The target is acyl carrier protein from Flavobacteriaceae, a small protein that carries growing fatty acid chains.

Target sequence: MKEQLIAIVKEALELENENVSLTDHLSSYESWDSLGRLSLMALIDESFDIQLSDEEFNSFETIEDLHKALVAKKQ

The starting design is a 93-residue minibinder: SMLERQRRRARRLVEEARSAGAAFAYVREQVAGMKSLVPPEAYDRFRRRTAGAEEATADDVVDSIMDFAERAHPIALRLILHRLERFVREENQ

Predicted complex (target, then binder):
């Protein structure tokens, strides 16, 4: 799941040529705007069949936060 | 074109749902779930257009989706239709 999530984040936020780690703060990316966040939500839904609420999605500071939420919902 | 194809897809999905009202309730939940990710005006307009729609027709649902998509972003439409398709499949098992 972690590797797939990193790939999804890179695609949604157009970071394919960057190093991306789970501890990175999402707000540090220029592409972390309404469009980037909407793209990420759509790719997560398509890849994992997990629907995150507006509240949950906006609470994440790092990619690790997102990963933990996905793991919790997959159970 | 593309918008007409997407409108036809939306219509097909709403017609495959158990009822237009059920599809509408689900769509309203999905739009609320992306509130912070779309222009505030698009969300506010959608809420006003869909308030009190107890006896929604399929046309009402489709029109509301397409009106919202016009003011939001194509990705929002893609997400709504993907989720609606899953909803309809789960209703039908």
């Amino acid at each position: 799941m972690k590797e797939q999530l990193i790939a999804i984040v890179k695609e949604a936020l157009e970071l394919e040529n960057e190093n991306v780690s789970l501890t990175d703060h999402l707000s540090s990316y220029e592409s972390w705007d309404s469009l980037g966040r909407l793209s990420l939500m759509a790719l997560i839904d398509e890849s994992f069949d997990i629907q995150l609420s507006d509240e949950e999605f906006n609470s994440f500071e790092t990619i690790e936060d997102l990963h933990k939420a996905l793991v919790a919902k997959k159970q | 074109s593309m918008l007409e194809r997407q409108r036809r897809r939306a219509r097909r999905l709403v017609e495959e749902a158990r009822s237009a009202g059920a599809a509408f309730a689900y769509v309203r939940e999905q739009v609320a779930g992306m509130k912070s990710l779309v222009p505030p005006e698009a969300y506010d307009r959608f809420r006003r257009r869909t308030a009190g729609a107890e006896e929604a027709t399929a046309d009402d649902v489709v029109d509301s989706i397409m009106d919202f998509a016009e003011r939001a972003h194509p990705i929002a439409l893609r997400l709504i239709l993907h989720r609606l398709e899953r909803f309809v499949r789960e209703e039908n098992q």

The site covers target residues S34, L35, R37, L38, S39, M41, A42, L43, D45, E46 and D54 in helices, and D49, I50 and Q51 in loops. Every structure and binding effect here is computed, not measured. Edits are to the binder, and each mutant is made from and compared with the working design, the best so far.

## Mutant 1

In L37A+R83Q+R86Q, the original L37 rests against target R37, L38 and M41, R83 pairs with target D45, and R86 with target D45 and D49. What happens to target engagement?

It probably becomes much weaker, and no reliable pose emerges. Losing a hydrophobic anchor and both positive charges may be too much, though the effects cannot be separated.

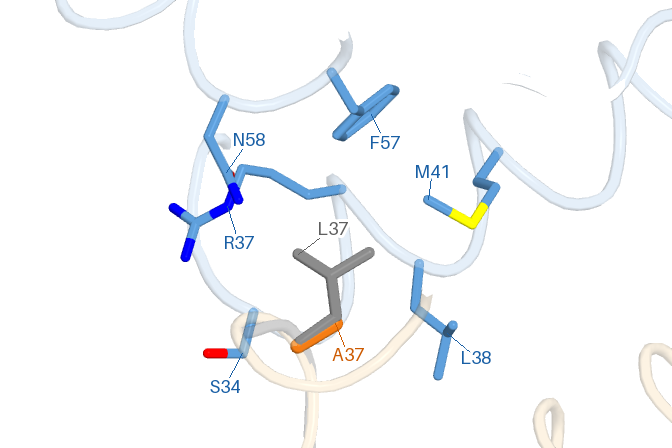
L37A laid onto the earlier pose near target R37, L38 and M41, with the old side chain gray, the new one orange and target residues blue. Here and below, any dashes link polar atoms that lie close in one sampled model; the discussion ignores those that don't recur across predictions.

## Mutant 2

H82, on binder helix 5, hydrogen-bonds to target D45 and lies against target E46. Is H82R worth pursuing?

Yes, it is predicted to bind better and becomes the working design. Arginine forms salt bridges with target D45 and D49 while staying against E46. Its length and dependable positive charge likely suit this acidic patch.

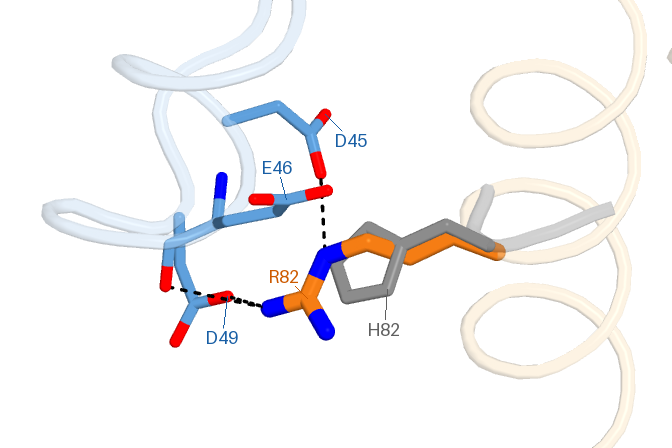
H82R with target D45, E46 and D49.

## Mutant 3

Y26 hydrogen-bonds to target Q51, binder E55 has no lasting contact, and R83 pairs with target D45. Does Y26F+E55G+R83W bind better or worse?

Neither; predicted binding is about equal, so the working design stays. F26 loses the hydrogen bond, G55 remains uninvolved, and W83 trades the salt bridge for packing against target M41 and Q51. Gains and losses may cancel.

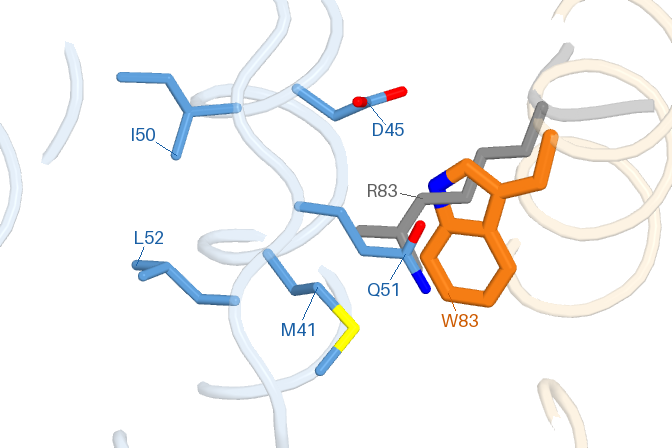
R83W with target M41, D45 and Q51.

## Mutant 4

L37 nestles among target R37, L38, M41 and F57, A76 grazes target L38, and R83 pairs with target D45. Is L37H+A76L+R83K positive, negative or null for affinity?

Strongly negative, most likely, with no trustworthy pose. Polar histidine may fit poorly in leucine's largely hydrophobic setting, but either other edit could contribute.

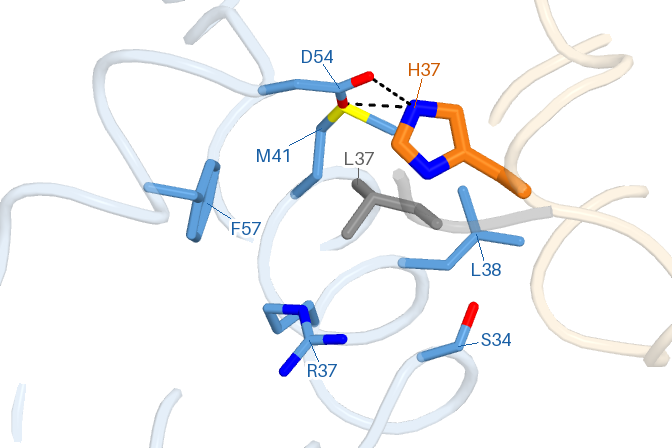
L37H with target R37, L38, M41 and F57.

## Mutant 5

R82 bridges target D45 and D49 and lies against E46. Would you expect R82K to loosen the binder's hold?

Yes, the modelled hold loosens. Lysine keeps only the salt bridge with target D45. In this design, its compact charged tip seems less able to span the acids than arginine's broad one.

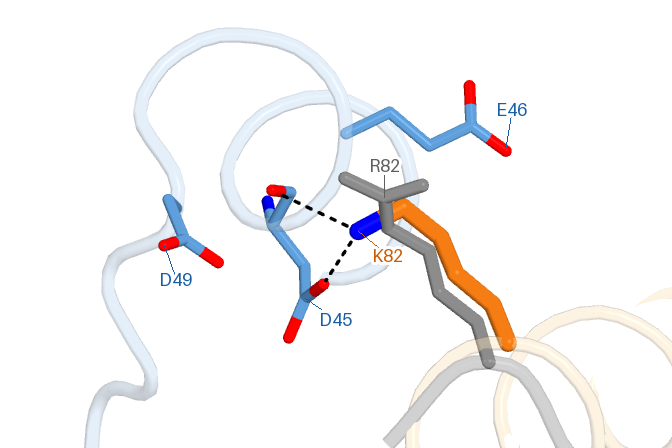
R82K with target D45, E46 and D49.

## Mutant 6

A32 brushes target D54, H73 sits against target L35, and R78 pairs with target E46. What is the expected effect of A32D+H73Y+R78Y?

Essentially none is expected, and the edits are dropped. D32 makes no lasting contact, Y73 stays on target L35 and adds a hydrogen bond to target S34, and Y78 hydrogen-bonds to target E46. These bonds may offset the lost salt bridge.

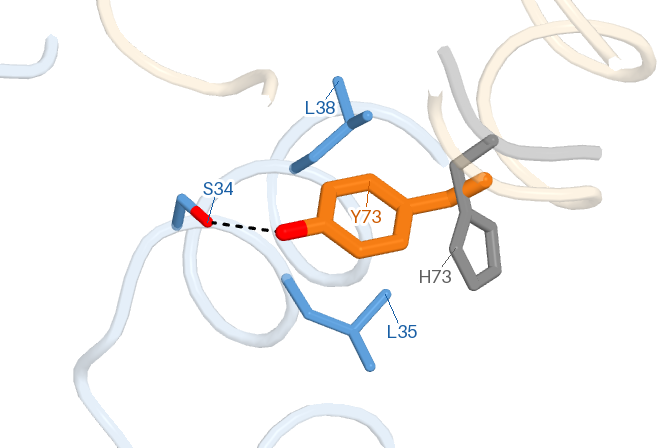
H73Y with target S34, L35 and L38.

## Mutant 7

M34 lightly touches target D54, P40 has no lasting contact, and R83 lies against target Q51 and pairs with D45. How does M34I+P40E+R83W change engagement?

It probably becomes much stronger, and all three edits enter the working design. I34 grazes target L38 and M41, E40 stays clear, and W83 only brushes target D45 and Q51. Binder L37 gains contact with target S34 and D54, and R86 hydrogen-bonds to target Q51, while Y26 and S36 lose hydrogen bonds. These shifts do not readily explain the gain, and no single edit can be credited.

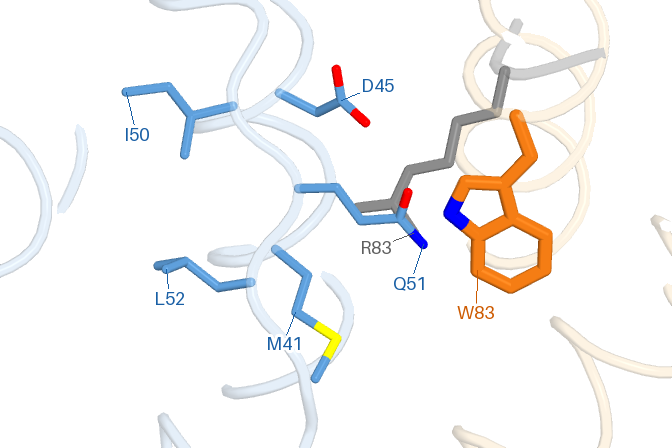
R83W with target M41, D45 and Q51.

## Mutant 8

I75 lies against target L38 and S39, R78 pairs with target E46, and W83 skims target D45 and Q51. Is I75S+R78K+W83V worth pursuing?

No, it is predicted to bind far worse. S75 still meets target L38 and hydrogen-bonds to S39, but K78 loses the salt bridge and V83 hardly reaches target Q51. Reduced hydrophobic bulk and the broken charge pair may both matter.

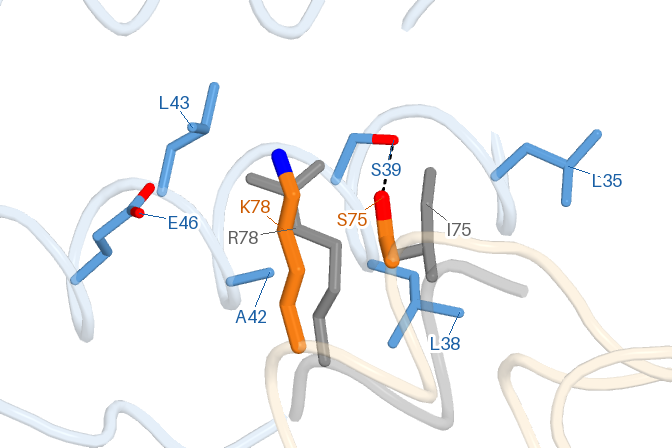
I75S and R78K with target L38, S39, A42 and E46.

## Mutant 9

R89, on binder helix 5, forms a salt bridge with target D49. Does R89E leave binding better or worse?

Worse, by prediction. Glutamate makes no lasting contact and is probably repelled by the aspartate. Binder W83 gains contacts, but L37 comes away from target S34 and M41.

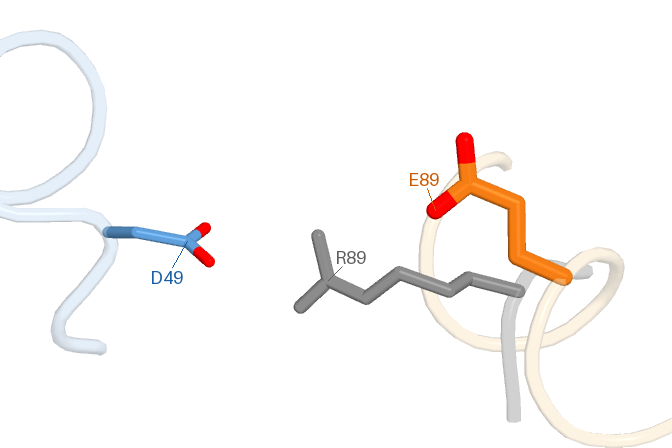
R89E with target D49.

## Mutant 10

A76, also on binder helix 5, has no lasting target contact. How would you rate A76I for affinity?

Positive, most likely, and it joins the working design. Isoleucine reaches target L38, as does binder I34, while I75 shifts from target L38 to A42. The larger side chain plausibly fills space beside the target's leucine and buries more hydrophobic surface.

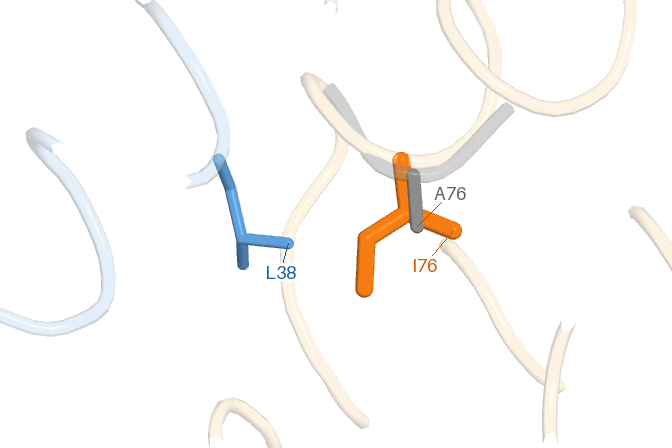
A76I with target L38.

## Mutant 11

Binder V38 grazes target L38, R78 pairs with target E46, and L79 covers target M41 and A42. Would V38F+R78K+L79T loosen the hold?

Yes, the computed hold loosens greatly. F38 meets target L38 and K78 keeps the salt bridge, but T79 loses target A42, and binder I34 and L37 shift contacts. Small, polar threonine may cover this nonpolar surface poorly, though it is not tested alone.

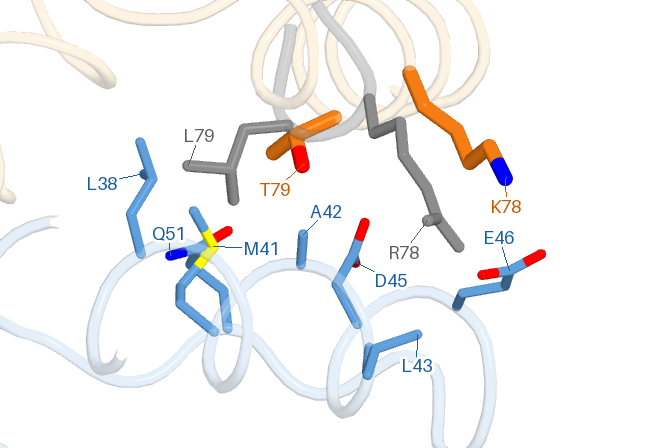
L79T and R78K with target M41, A42 and E46.

## Mutant 12

I65 has no lasting target contact, R82 bridges target D45 and D49, and W83 brushes target Q51. What should I65V+R82H+W83R do to binding?

It is expected to diminish binding sharply. V65 stays clear, and H82 keeps hydrogen bonds but no salt bridges. R83 pairs with target D45, while R86 loses that pairing and I76 leaves target L38. Charge at binder position 83 apparently cannot make up for these losses.

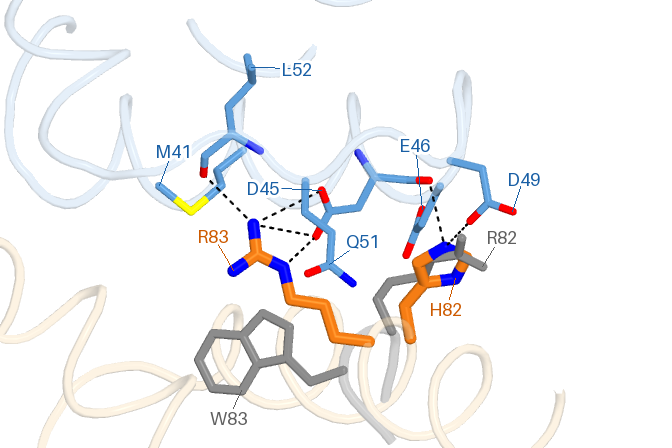
R82H and W83R with target D45, E46, D49 and Q51.

## Mutant 13

Besides bridging target D45 and D49, R82 hydrogen-bonds to the D45 backbone. What does R82F mean for engagement?

Probably far weaker engagement, with no dependable pose. Phenylalanine offers neither charge nor hydrogen bonds, so it likely leaves the target's acids without a partner.

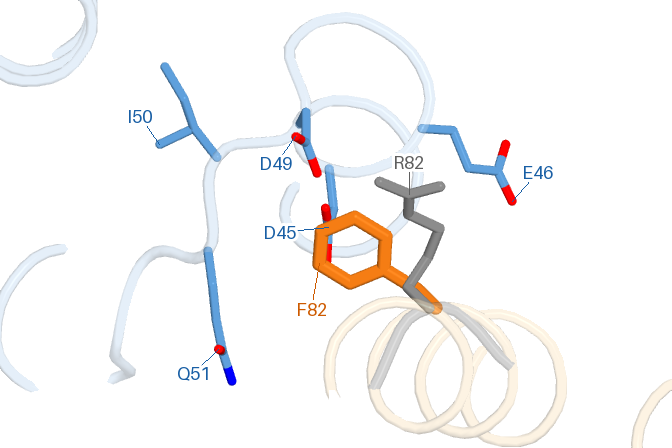
R82F laid onto the earlier pose near target D45, E46 and D49.

## Mutant 14

Q30, on binder helix 2, hydrogen-bonds to target Q51. Is Q30N worth pursuing?

Not for binding, which is predicted to be about unchanged, so Q30 stays. Asparagine keeps the hydrogen bond, suggesting that the shorter amide reaches well enough.

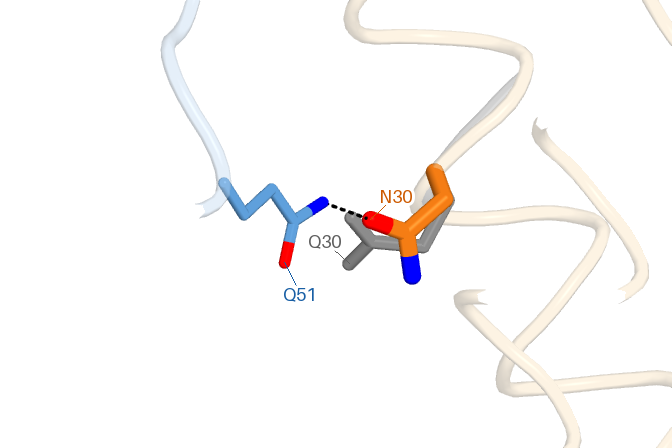
Q30N with target Q51.

## Mutant 15

R82 still bridges target D45 and D49, now in a design carrying I34, E40, I76 and W83. Is R82K better or worse here?

Neither; modelled binding looks about equal, and arginine stays. Lysine lies against both target acids and pairs with D49. This edit hurt earlier, so the revised interface may better tolerate a different positive side chain.

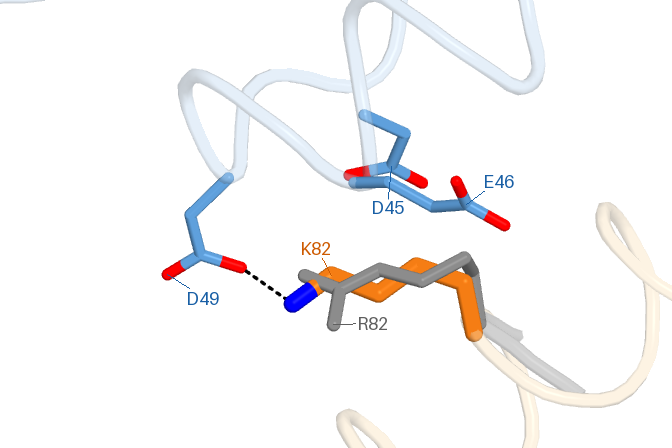
R82K with target D45, E46 and D49.

## Mutant 16

I34 meets target L38, L79 covers target M41 and A42, and R86 bridges target D45 and D49 and hydrogen-bonds to Q51. How does I34V+L79V+R86L rate for affinity?

Very negative, most likely, and the pose is uncertain. The valines shorten hydrophobic contacts while leucine removes a charge; any of these could be responsible.

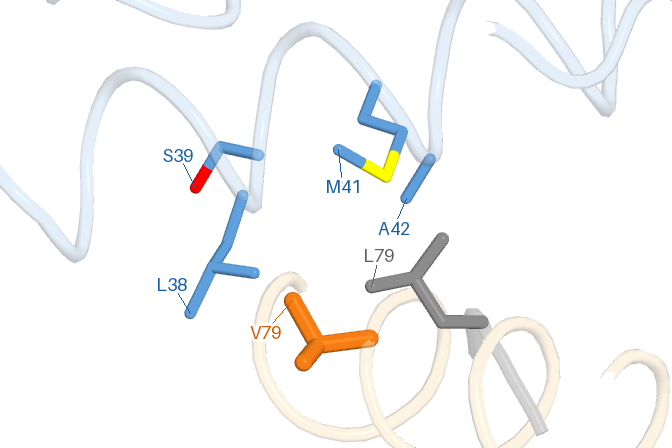
L79V with target L38, M41 and A42.

## Mutant 17

R78 pairs with target E46, while R82 and R86 each bridge target D45 and D49. Would you expect R78Q+R82H+R86M to loosen the hold?

Yes, severely, by prediction, and no credible pose remains. Replacing these arginines with largely uncharged residues probably removes most of the attraction to the acidic patch.

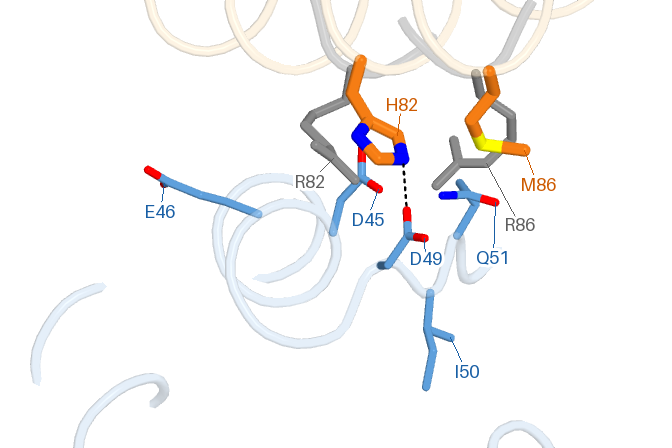
R82H and R86M with target D45, E46, D49 and Q51.

## Mutant 18

L37 contacts target S34, R37, L38, M41 and D54, while R82 and R86 engage target D45 and D49. What effect do you expect from L37F+R82F+R86K?

A large loss of binding is expected, with no settled pose. R82F is very damaging alone and could account for this, so little can be inferred about the other edits.

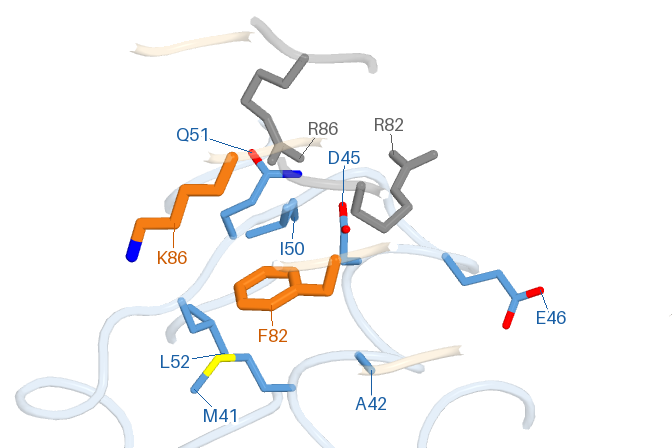
R82F and R86K with target D45, E46 and Q51.

## Mutant 19

L37F+R82K+R86H replaces the same leucine beside target L38 and M41 and the same arginines facing target D45 and D49. What follows for engagement?

It is probably far weaker, again without a reliable pose. Since R82K alone is tolerated in this design, suspicion falls on crowding by F37, lost charge at H86, or the combination.

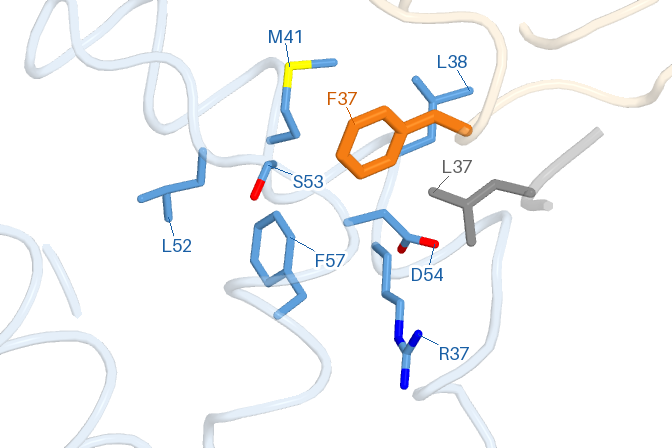
L37F with target R37, L38, M41 and D54.

## What the target wants

The best design is mutant 10, carrying M34I+P40E+A76I+H82R+R83W. It is predicted to bind far better than the start, with a confidently modelled interface.

Final sequence: SMLERQRRRARRLVEEARSAGAAFAYVREQVAGIKSLVPEEAYDRFRRRTAGAEEATADDVVDSIMDFAERAHPIILRLILRWLERFVREENQ

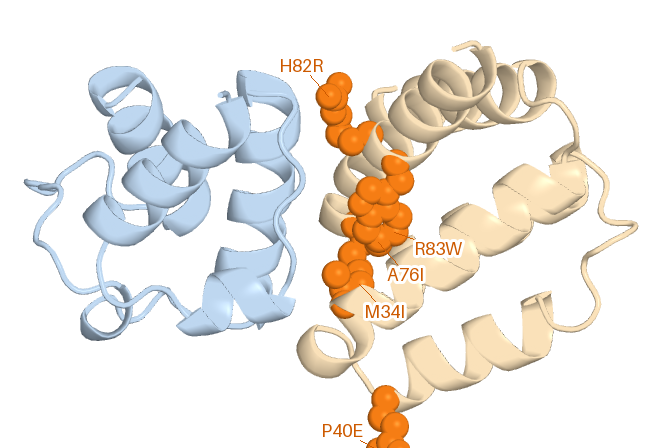
The final complex, with the target pale blue, the binder pale orange and side chains that differ from the start as orange spheres.

The predictions favor aliphatic side chains over target L38, M41 and A42, supplied by binder I34, L37, I75, I76 and L79. The evidence is cleanest for isoleucine at 76. Every mutant replacing binder L37, I75 or L79 fares much worse, though always with other edits present.

They also favor positive charge along binder helix 5: R78 facing target E46, R82 and R86 facing target D45 and D49, and R89 facing target D49. Arginine is the safest choice at 82, where lysine suffices only in the later design. Binder position 83 can do without a charge, and position 30 accepts either glutamine or asparagine opposite target Q51.

The predictions argue against phenylalanine at binder position 82, an acid at 89, removing several arginines together, and mutants that shrink the hydrophobic contacts or make them polar.